# Editing a minibinder against a sea anemone protein

The starting design is a 68-residue minibinder with three strands followed by two helices. In the model it finds no settled position on its target, the phospholipase A2 inhibitor-like protein of Actinia tenebrosa. All structures and binding changes here are computed, and none is confirmed by measurement.

Target sequence: MQYNKLTKLKSEYFNNAPSIKSFDLHNNRLKILQAHSFEGLPNLKMLDLTGNHIRDIEPQALNGLPYLTYLSLDDNQLTELKAGTFDPAVRLRNLYITQNQIESMDHDVVNVLSQLQNFRLSENKIQRLPAGIFKGMMNLETLDIRKNKITELKGGHFKDNSKLGQL

Starting binder sequence: MDPIAFAQRLDGSYFVGSLVGDPLELTPLARLSARERAELSAELGIDLDDDDRSWFLAARARARRRRR

A model of the two together, with the target as the first chain:
Amino acid sequence: MQYNKLTKLKSEYFNNAPSIKSFDLHNNRLKILQAHSFEGLPNLKMLDLTGNHIRDIEPQALNGLPYLTYLSLDDNQLTELKAGTFDPAVRLRNLYITQNQIESMDHDVVNVLSQLQNFRLSENKIQRLPAGIFKGMMNLETLDIRKNKITELKGGHFKDNSKLGQL
Amino acid sequence: MDPIAFAQRLDGSYFVGSLVGDPLELTPLARLSARERAELSAELGIDLDDDDRSWFLAARARARRRRR
């Protein structure tokens, strides 16, 4: 067990490395993704935050990541997905948020992610999907919502998702 | 010490991150001495004779397993 784990990100850590395209911070101790933390990484395409302790993502935390295509927040401590959180990362194709504690999602939190192909939300605490949650996600191919608390699925949730394979 | 971060740049070069005092320090693999590379490899339990890409991927995979 290592004592020297990262607990905060500061944009100045990246002042001399703006060309990073892939950044793996798995198994650190980050608790909050603070606003502007990644603005020193304008070329980032892949960000892996698996296995941290993230319970909150501040507004504008993902600002400055227009090329991000892969984001893993697996195995963190999120309880909700708030509108606006992913708005800066419009090119996301893969979004993994499994093994969190999500109980609620704003109905428009992911509607901006028109390029998203794979969305994983398994092993959370979701009871109901908000109406319109997947509206506009025309490229969604896989959605994993297994091991949640969902008691019913309504066909209207998926009416825009013509490329969606099996849940 | 044990790496806590792994990064790659657009030009293909690989970096490992460690804490040096307060700030995260990203160090290119090309700047590690043979001794530093050997010490990191021993710490992570990986083979020393790999090229930078193979070493980086092995080191990252080993760090993921060790920290769980």

## Step 1: D2N+Q8E+R9E+R64N

These edits alter charges in a loop (D2), the first strand (Q8, R9) and the second helix (R64), none with defined contacts. Applied to this binder, they are predicted to be detrimental to binding and are dropped. Neither version docks reliably, so contacts cannot explain why.

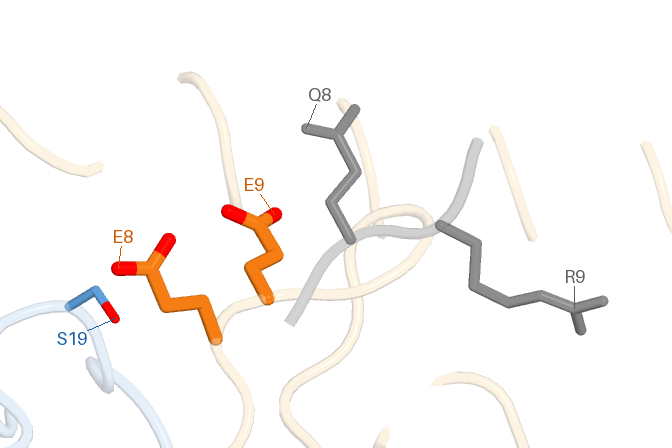
Q8E+R9E near target S19, with the old binder overlaid on the new pose, old side chains gray, new ones orange and target residues blue. Here and below, any dashes link polar atoms that lie close in one sampled model; some don't hold up in repeat predictions, and the text doesn't count them.

## Step 2: P23E+S41A

Binder P23 lies in the third strand and S41 in the first helix, both without defined partners. In this model, the pair appears to leave the binder far better at binding, and both edits are kept.

E23 forms a salt bridge with target K10, and both hydrogen-bonds to and rests against target Y13. Removing proline may also favor the strand. A41 makes no lasting contact, so P23E is the likelier cause, though it is not tested alone.

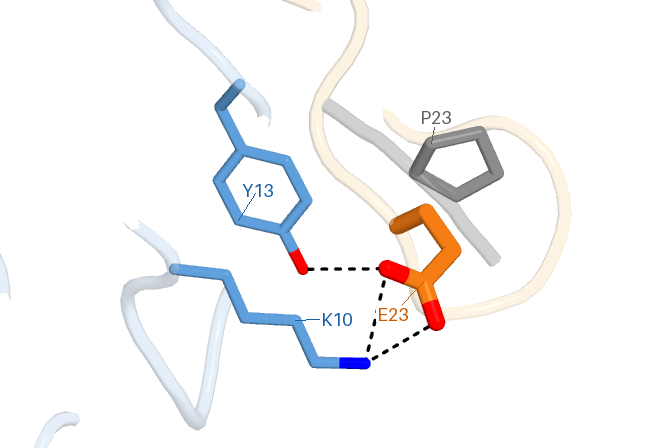
P23E with target K10 and Y13.

## Step 3: A5L

Binder A5, in the first strand, just grazes target F23, D24 and L25. As for A5L, the binder is predicted to end up binding far worse than the best design so far, so alanine stays. The variant has no reliable placement, perhaps because leucine is too bulky to let the strand approach.

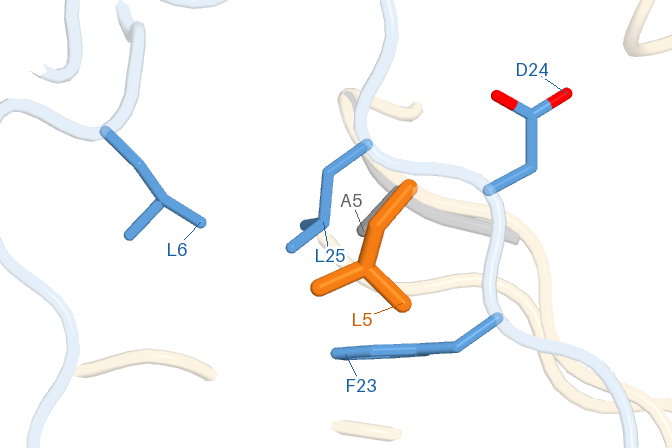
A5L with target L6, F23, D24 and L25.

## Step 4: L24D

Binder L24, in the third strand, lies against target L6 and Y13. L24D is predicted to be highly detrimental to binding and is discarded. The binder no longer docks convincingly, probably because burying a charge against these hydrophobic side chains is costly.

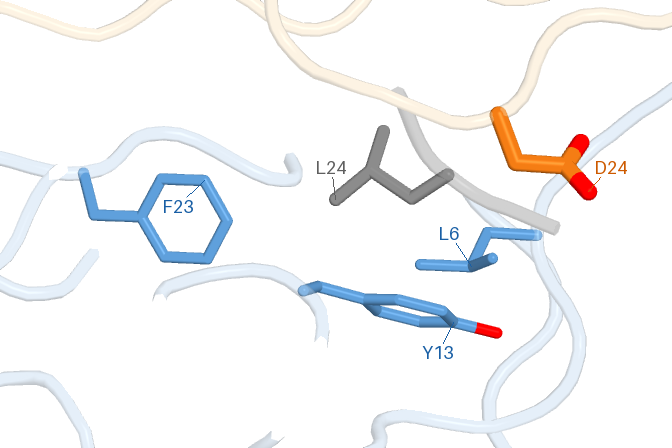
L24D overlaid on the earlier pose, with target L6, Y13 and F23.

## Step 5: A5V+R60Y

Binder A5 brushes target F23 through L25, while R60, in the second helix, leans on target D24. In this model, the pair appears to leave the binder far worse at binding, and neither edit is kept.

V5 meets target F23 and L25, and Y60 still touches target D24. However, binder R64 loses its salt bridge to target D24, and binder L19 leaves target L6. Extra bulk may shift the binder, but either edit could be responsible.

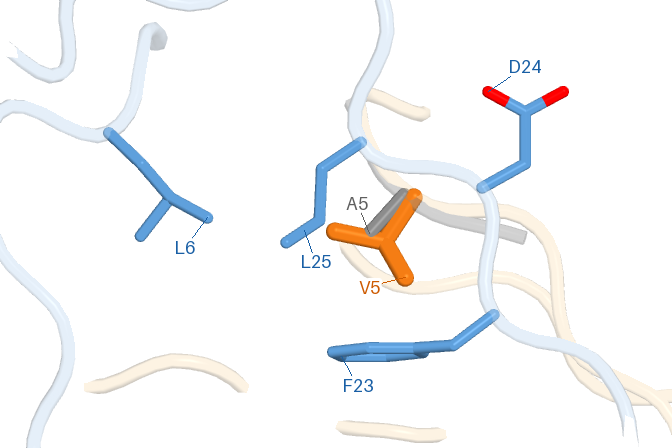
A5V with target L6, F23, D24 and L25.

## Step 6: L24T

Threonine replaces the leucine that contacts target L6 and Y13. With L24T, the binder is expected to end up binding far worse, so leucine stays. Docking becomes uncertain even without an added charge, which suggests that the site needs leucine's hydrophobic bulk.

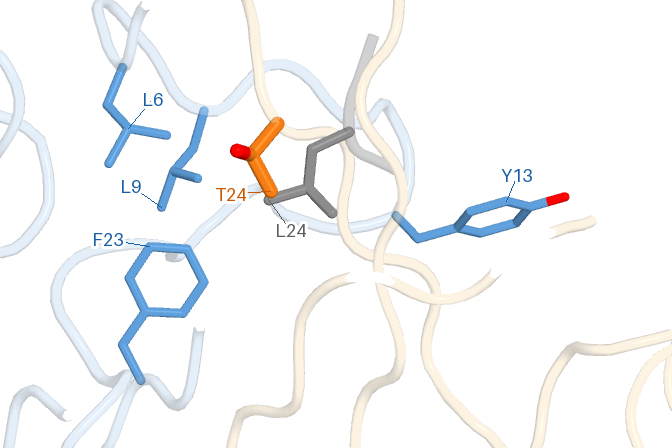
L24T with target L6, L9, Y13 and F23.

## Step 7: L19S+E23S

Binder L19, in the second strand, covers target N4, K5 and L6, while E23 engages target K10 and Y13. Applied together, the edits are predicted to be detrimental to binding and are dropped.

S19 retains only target N4, and S23 merely skims target L6 and Y13. Serine seems too short to replace either the packing or the salt bridge, despite some new contacts elsewhere.

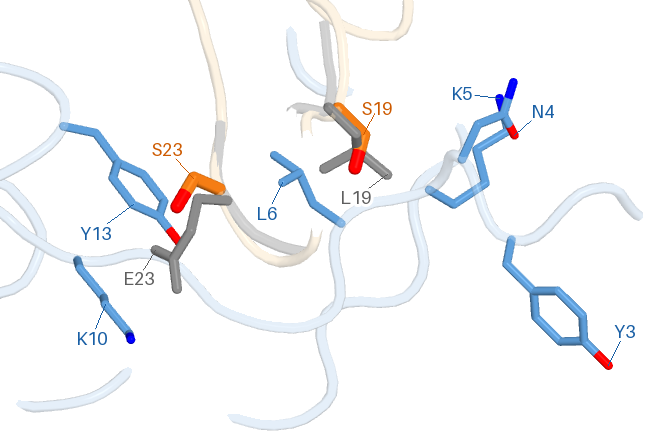
L19S+E23S with target Y3, N4, K5, L6, K10 and Y13.

## Step 8: L24K+L26I

On the binder's third strand, L24 touches target L6 and Y13, and L26 touches target F14. In this model, the pair appears to leave binding far worse, and both leucines stay. No dependable pose emerges. Another polar residue at position 24 is the likely problem, although I26 may contribute.

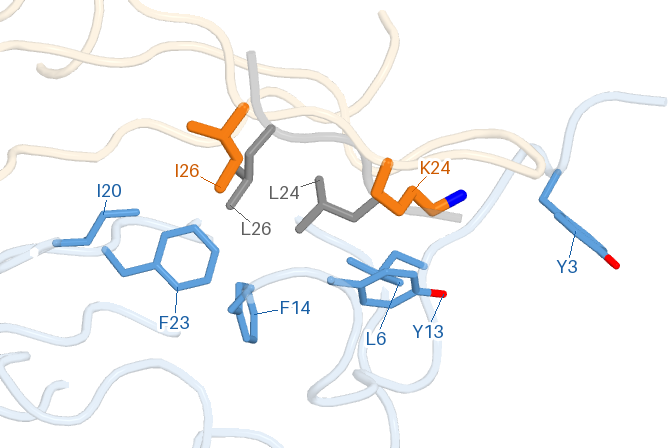
L24K+L26I with target L6, Y13, F14 and F23.

## Step 9: L10I+R67M

Both positions lie in binder loops. L10 shares a backbone hydrogen bond with target S19 and nestles against target S19, K21 and N43, while R67 touches target N27. As for these edits, the binder is predicted to end up binding far worse, and they are discarded.

The variant has no clear placement. Isoleucine's branch near the backbone or the loss of arginine could matter, and this step cannot separate them.

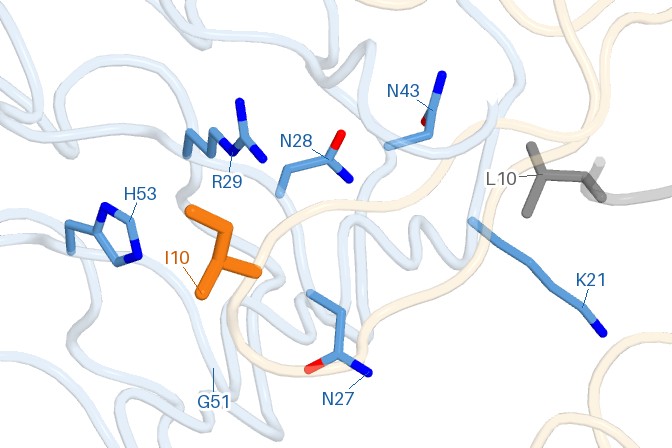
L10I overlaid on the earlier pose, with target residues including K21 and N43.

## Step 10: A5S+F6Y+R9D+R62L

In the first strand, A5 grazes target F23 through L25, F6 pairs its backbone with target D24, and R9 hydrogen-bonds to target S19. R62, in the second helix, has no steady partner. The set is predicted to be neutral for binding and is not carried forward.

S5 touches target L25, Y6 keeps the pairing and touches target H26, and D9 meets target S19 and I20. L62 stays unengaged. A small residue at position 5 and intact pairing may explain the tolerance.

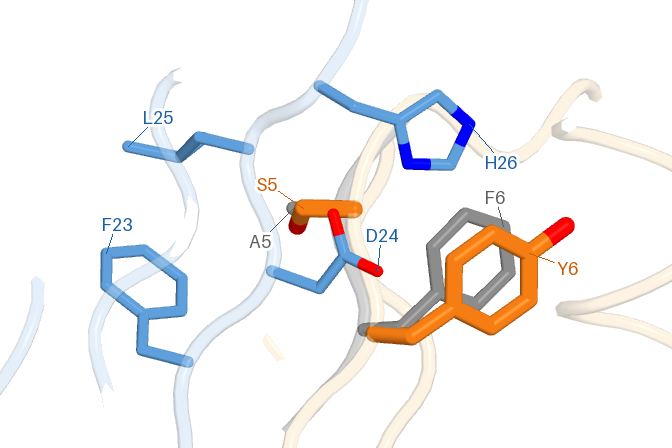
A5S+F6Y with target F23, D24, L25 and H26.

## Step 11: R9A+F15W

Binder R9 hydrogen-bonds to target S19, and F15, in the second strand, rests on target A17. In this model, the pair appears to leave the binder better at binding, giving a new best design so far.

A9 touches target P18, while W15 spans target A17 and P18. Broader nonpolar contact with this loop may outweigh the lost hydrogen bond, though neither edit is isolated.

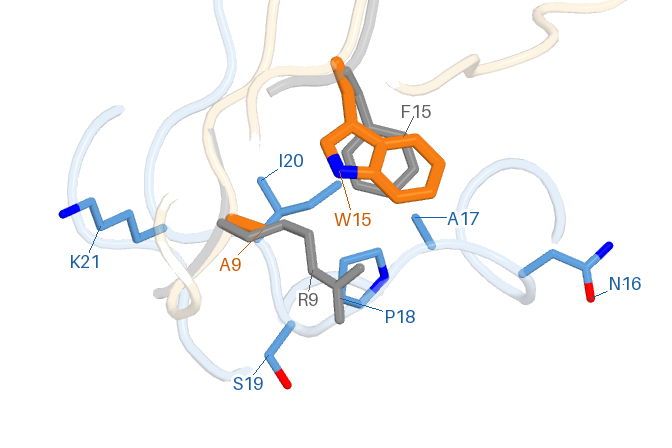
R9A+F15W with target N16 through K21.

## Step 12: L19Q+R64N

Binder L19 lies across target N4, K5 and L6. R64 forms salt bridges with target D24 and D48 and also contacts target H26 and N27. With this pair, the binder is expected to end up binding worse, so neither edit is kept.

Q19 hydrogen-bonds to the backbone of target Y3, N4 and K5 but gives up target L6. N64 retains target H26 and N27 without the salt bridges. The new hydrogen bonds apparently do not repay those losses.

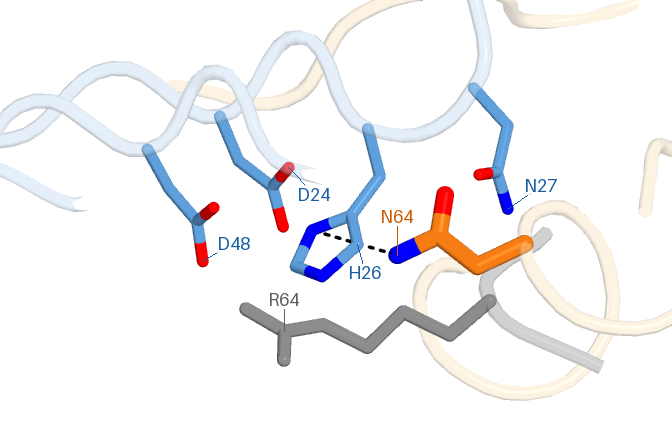
R64N with target D24, H26, N27 and D48.

## Step 13: F6T

Binder F6 pairs its backbone with target D24 and leans against target H26. Applied to this binder, F6T is predicted to be beneficial for binding, and it is kept.

T6 preserves the pairing without touching target H26, and binder A7 and L24 now reach target F23. Threonine favors strands and is smaller, so it may let the neighboring surface seat better.

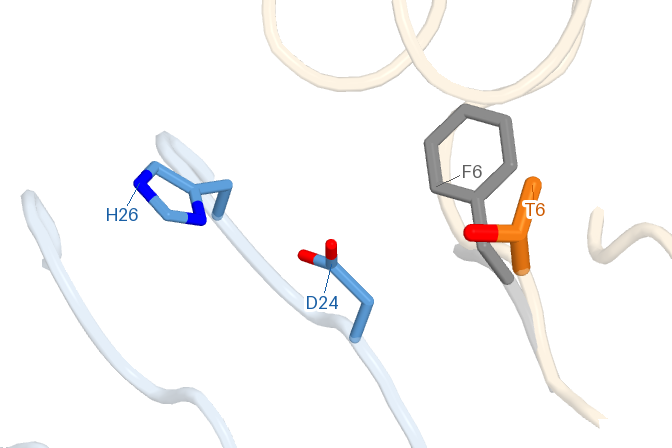
F6T with target D24 and H26.

## Step 14: L10M+L26M

Binder L10 contacts target S19, K21 and N43, while L26 touches target F14 and has a backbone hydrogen bond with target N16. In this model, the methionines appear to leave binding no better or worse, so the leucines stay.

M10 extends to target K45 and M26 to target F23, but hydrogen bonds to target N16, S22 and N27 are lost. Gains and losses plausibly cancel.

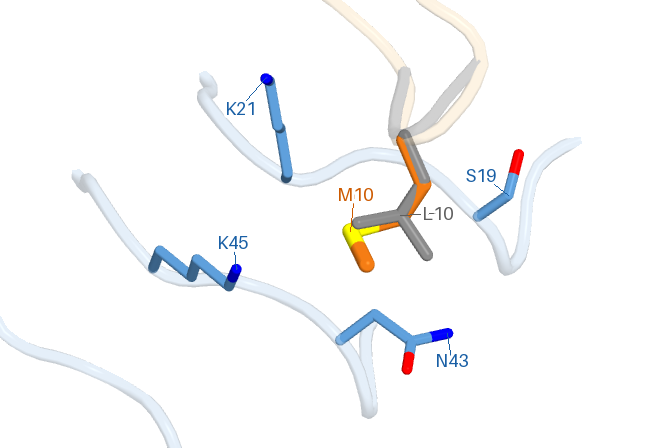
L10M with target S19, K21, N43 and K45.

## Step 15: I4V+L10A

Binder I4, in the first strand, touches target K5 and has a backbone hydrogen bond with target N28. L10 sits against target K21 and N43. As for shortening both, the binder is predicted to end up binding worse, and the pair is dropped.

The backbone bonds at both positions survive, but their packing disappears, which probably accounts for the decline.

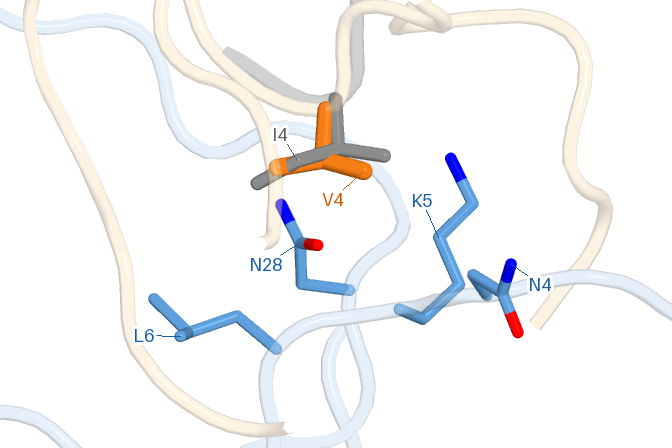
I4V with target N4, K5, L6 and N28.

## Step 16: T6Y+R67S

Binder T6 pairs with the backbone of target D24, and R67 now lies against target Y3 and the similarly charged K5. The edits are predicted to be highly detrimental to binding and are discarded.

Y6 keeps the pairing and reaches target H26, but S67 disengages, and binder A63 and R64 lose backbone hydrogen bonds to target K5 and N27, respectively. Restoring a ring may undo the gain from step 13, while losing arginine may loosen the binder's tail.

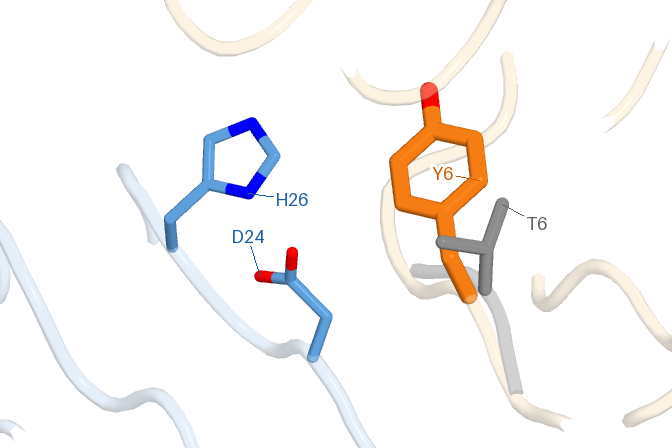
T6Y with target D24 and H26.

## Step 17: D2I+I4V+S18Y+W55F

Binder I4 contacts target K5 and N28. D2 (loop), S18 (second strand) and W55 (second helix) have no steady target partners. In this model, the set appears to leave the binder better at binding, and it is kept.

I2 grazes target N4, V4 keeps the bond to target N28, and Y18 and F55 remain unengaged. Binder E23 regains its hydrogen bond to target Y13, and binder L26 replaces L24 against target F23. These contacts do not clearly explain the gain, but the presence of I4V hints that L10A was the costlier edit in step 15.

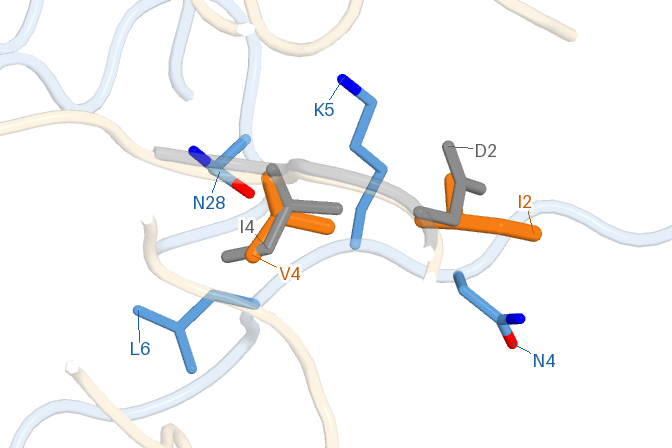
D2I+I4V with target N4, K5, L6 and N28.

## What this target wants from a binder

The best design overall carries D2I+I4V+F6T+R9A+F15W+S18Y+P23E+S41A+W55F. It has a confidently modelled interface and is predicted to bind far better than the start.

Final binder sequence: MIPVATAQALDGSYWVGYLVGDELELTPLARLSARERAELAAELGIDLDDDDRSFFLAARARARRRRR

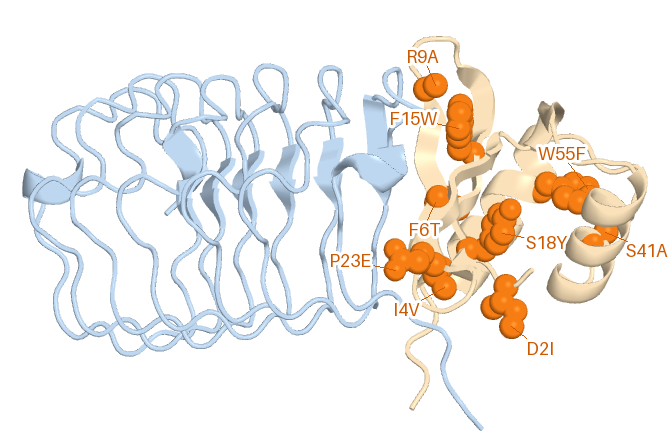
The final complex, with the target pale blue, the binder pale orange and side chains that differ from the start as orange spheres.

The predictions favor a binder whose backbone pairs with the target's K21 to D24 strand through positions 6 and 8, and with target S19 through position 10. Position 5 seems to need a small side chain, and threonine suits position 6 better than an aromatic ring.

Around that pairing, they favor hydrophobic cover. Leucine at binder position 24 fits target L6 and Y13, and leucine at 19 covers target N4 through L6. Positions 10 and 26 accept leucine or methionine, and alanine at 9 together with tryptophan at 15 suits the target's A17 to I20 loop.

Charges are favored where they have partners: glutamate at 23 for target K10, and arginine at 64 for target D24 and D48. Binder R66 also pairs with target D75, though its contribution is untested.

The predictions argue against bulk at position 5 and polar residues at 24. On the weaker evidence of combined edits, they also discourage polar residues at 19, alanine or isoleucine at 10, proline or serine at 23, and removing binder R64 or R67.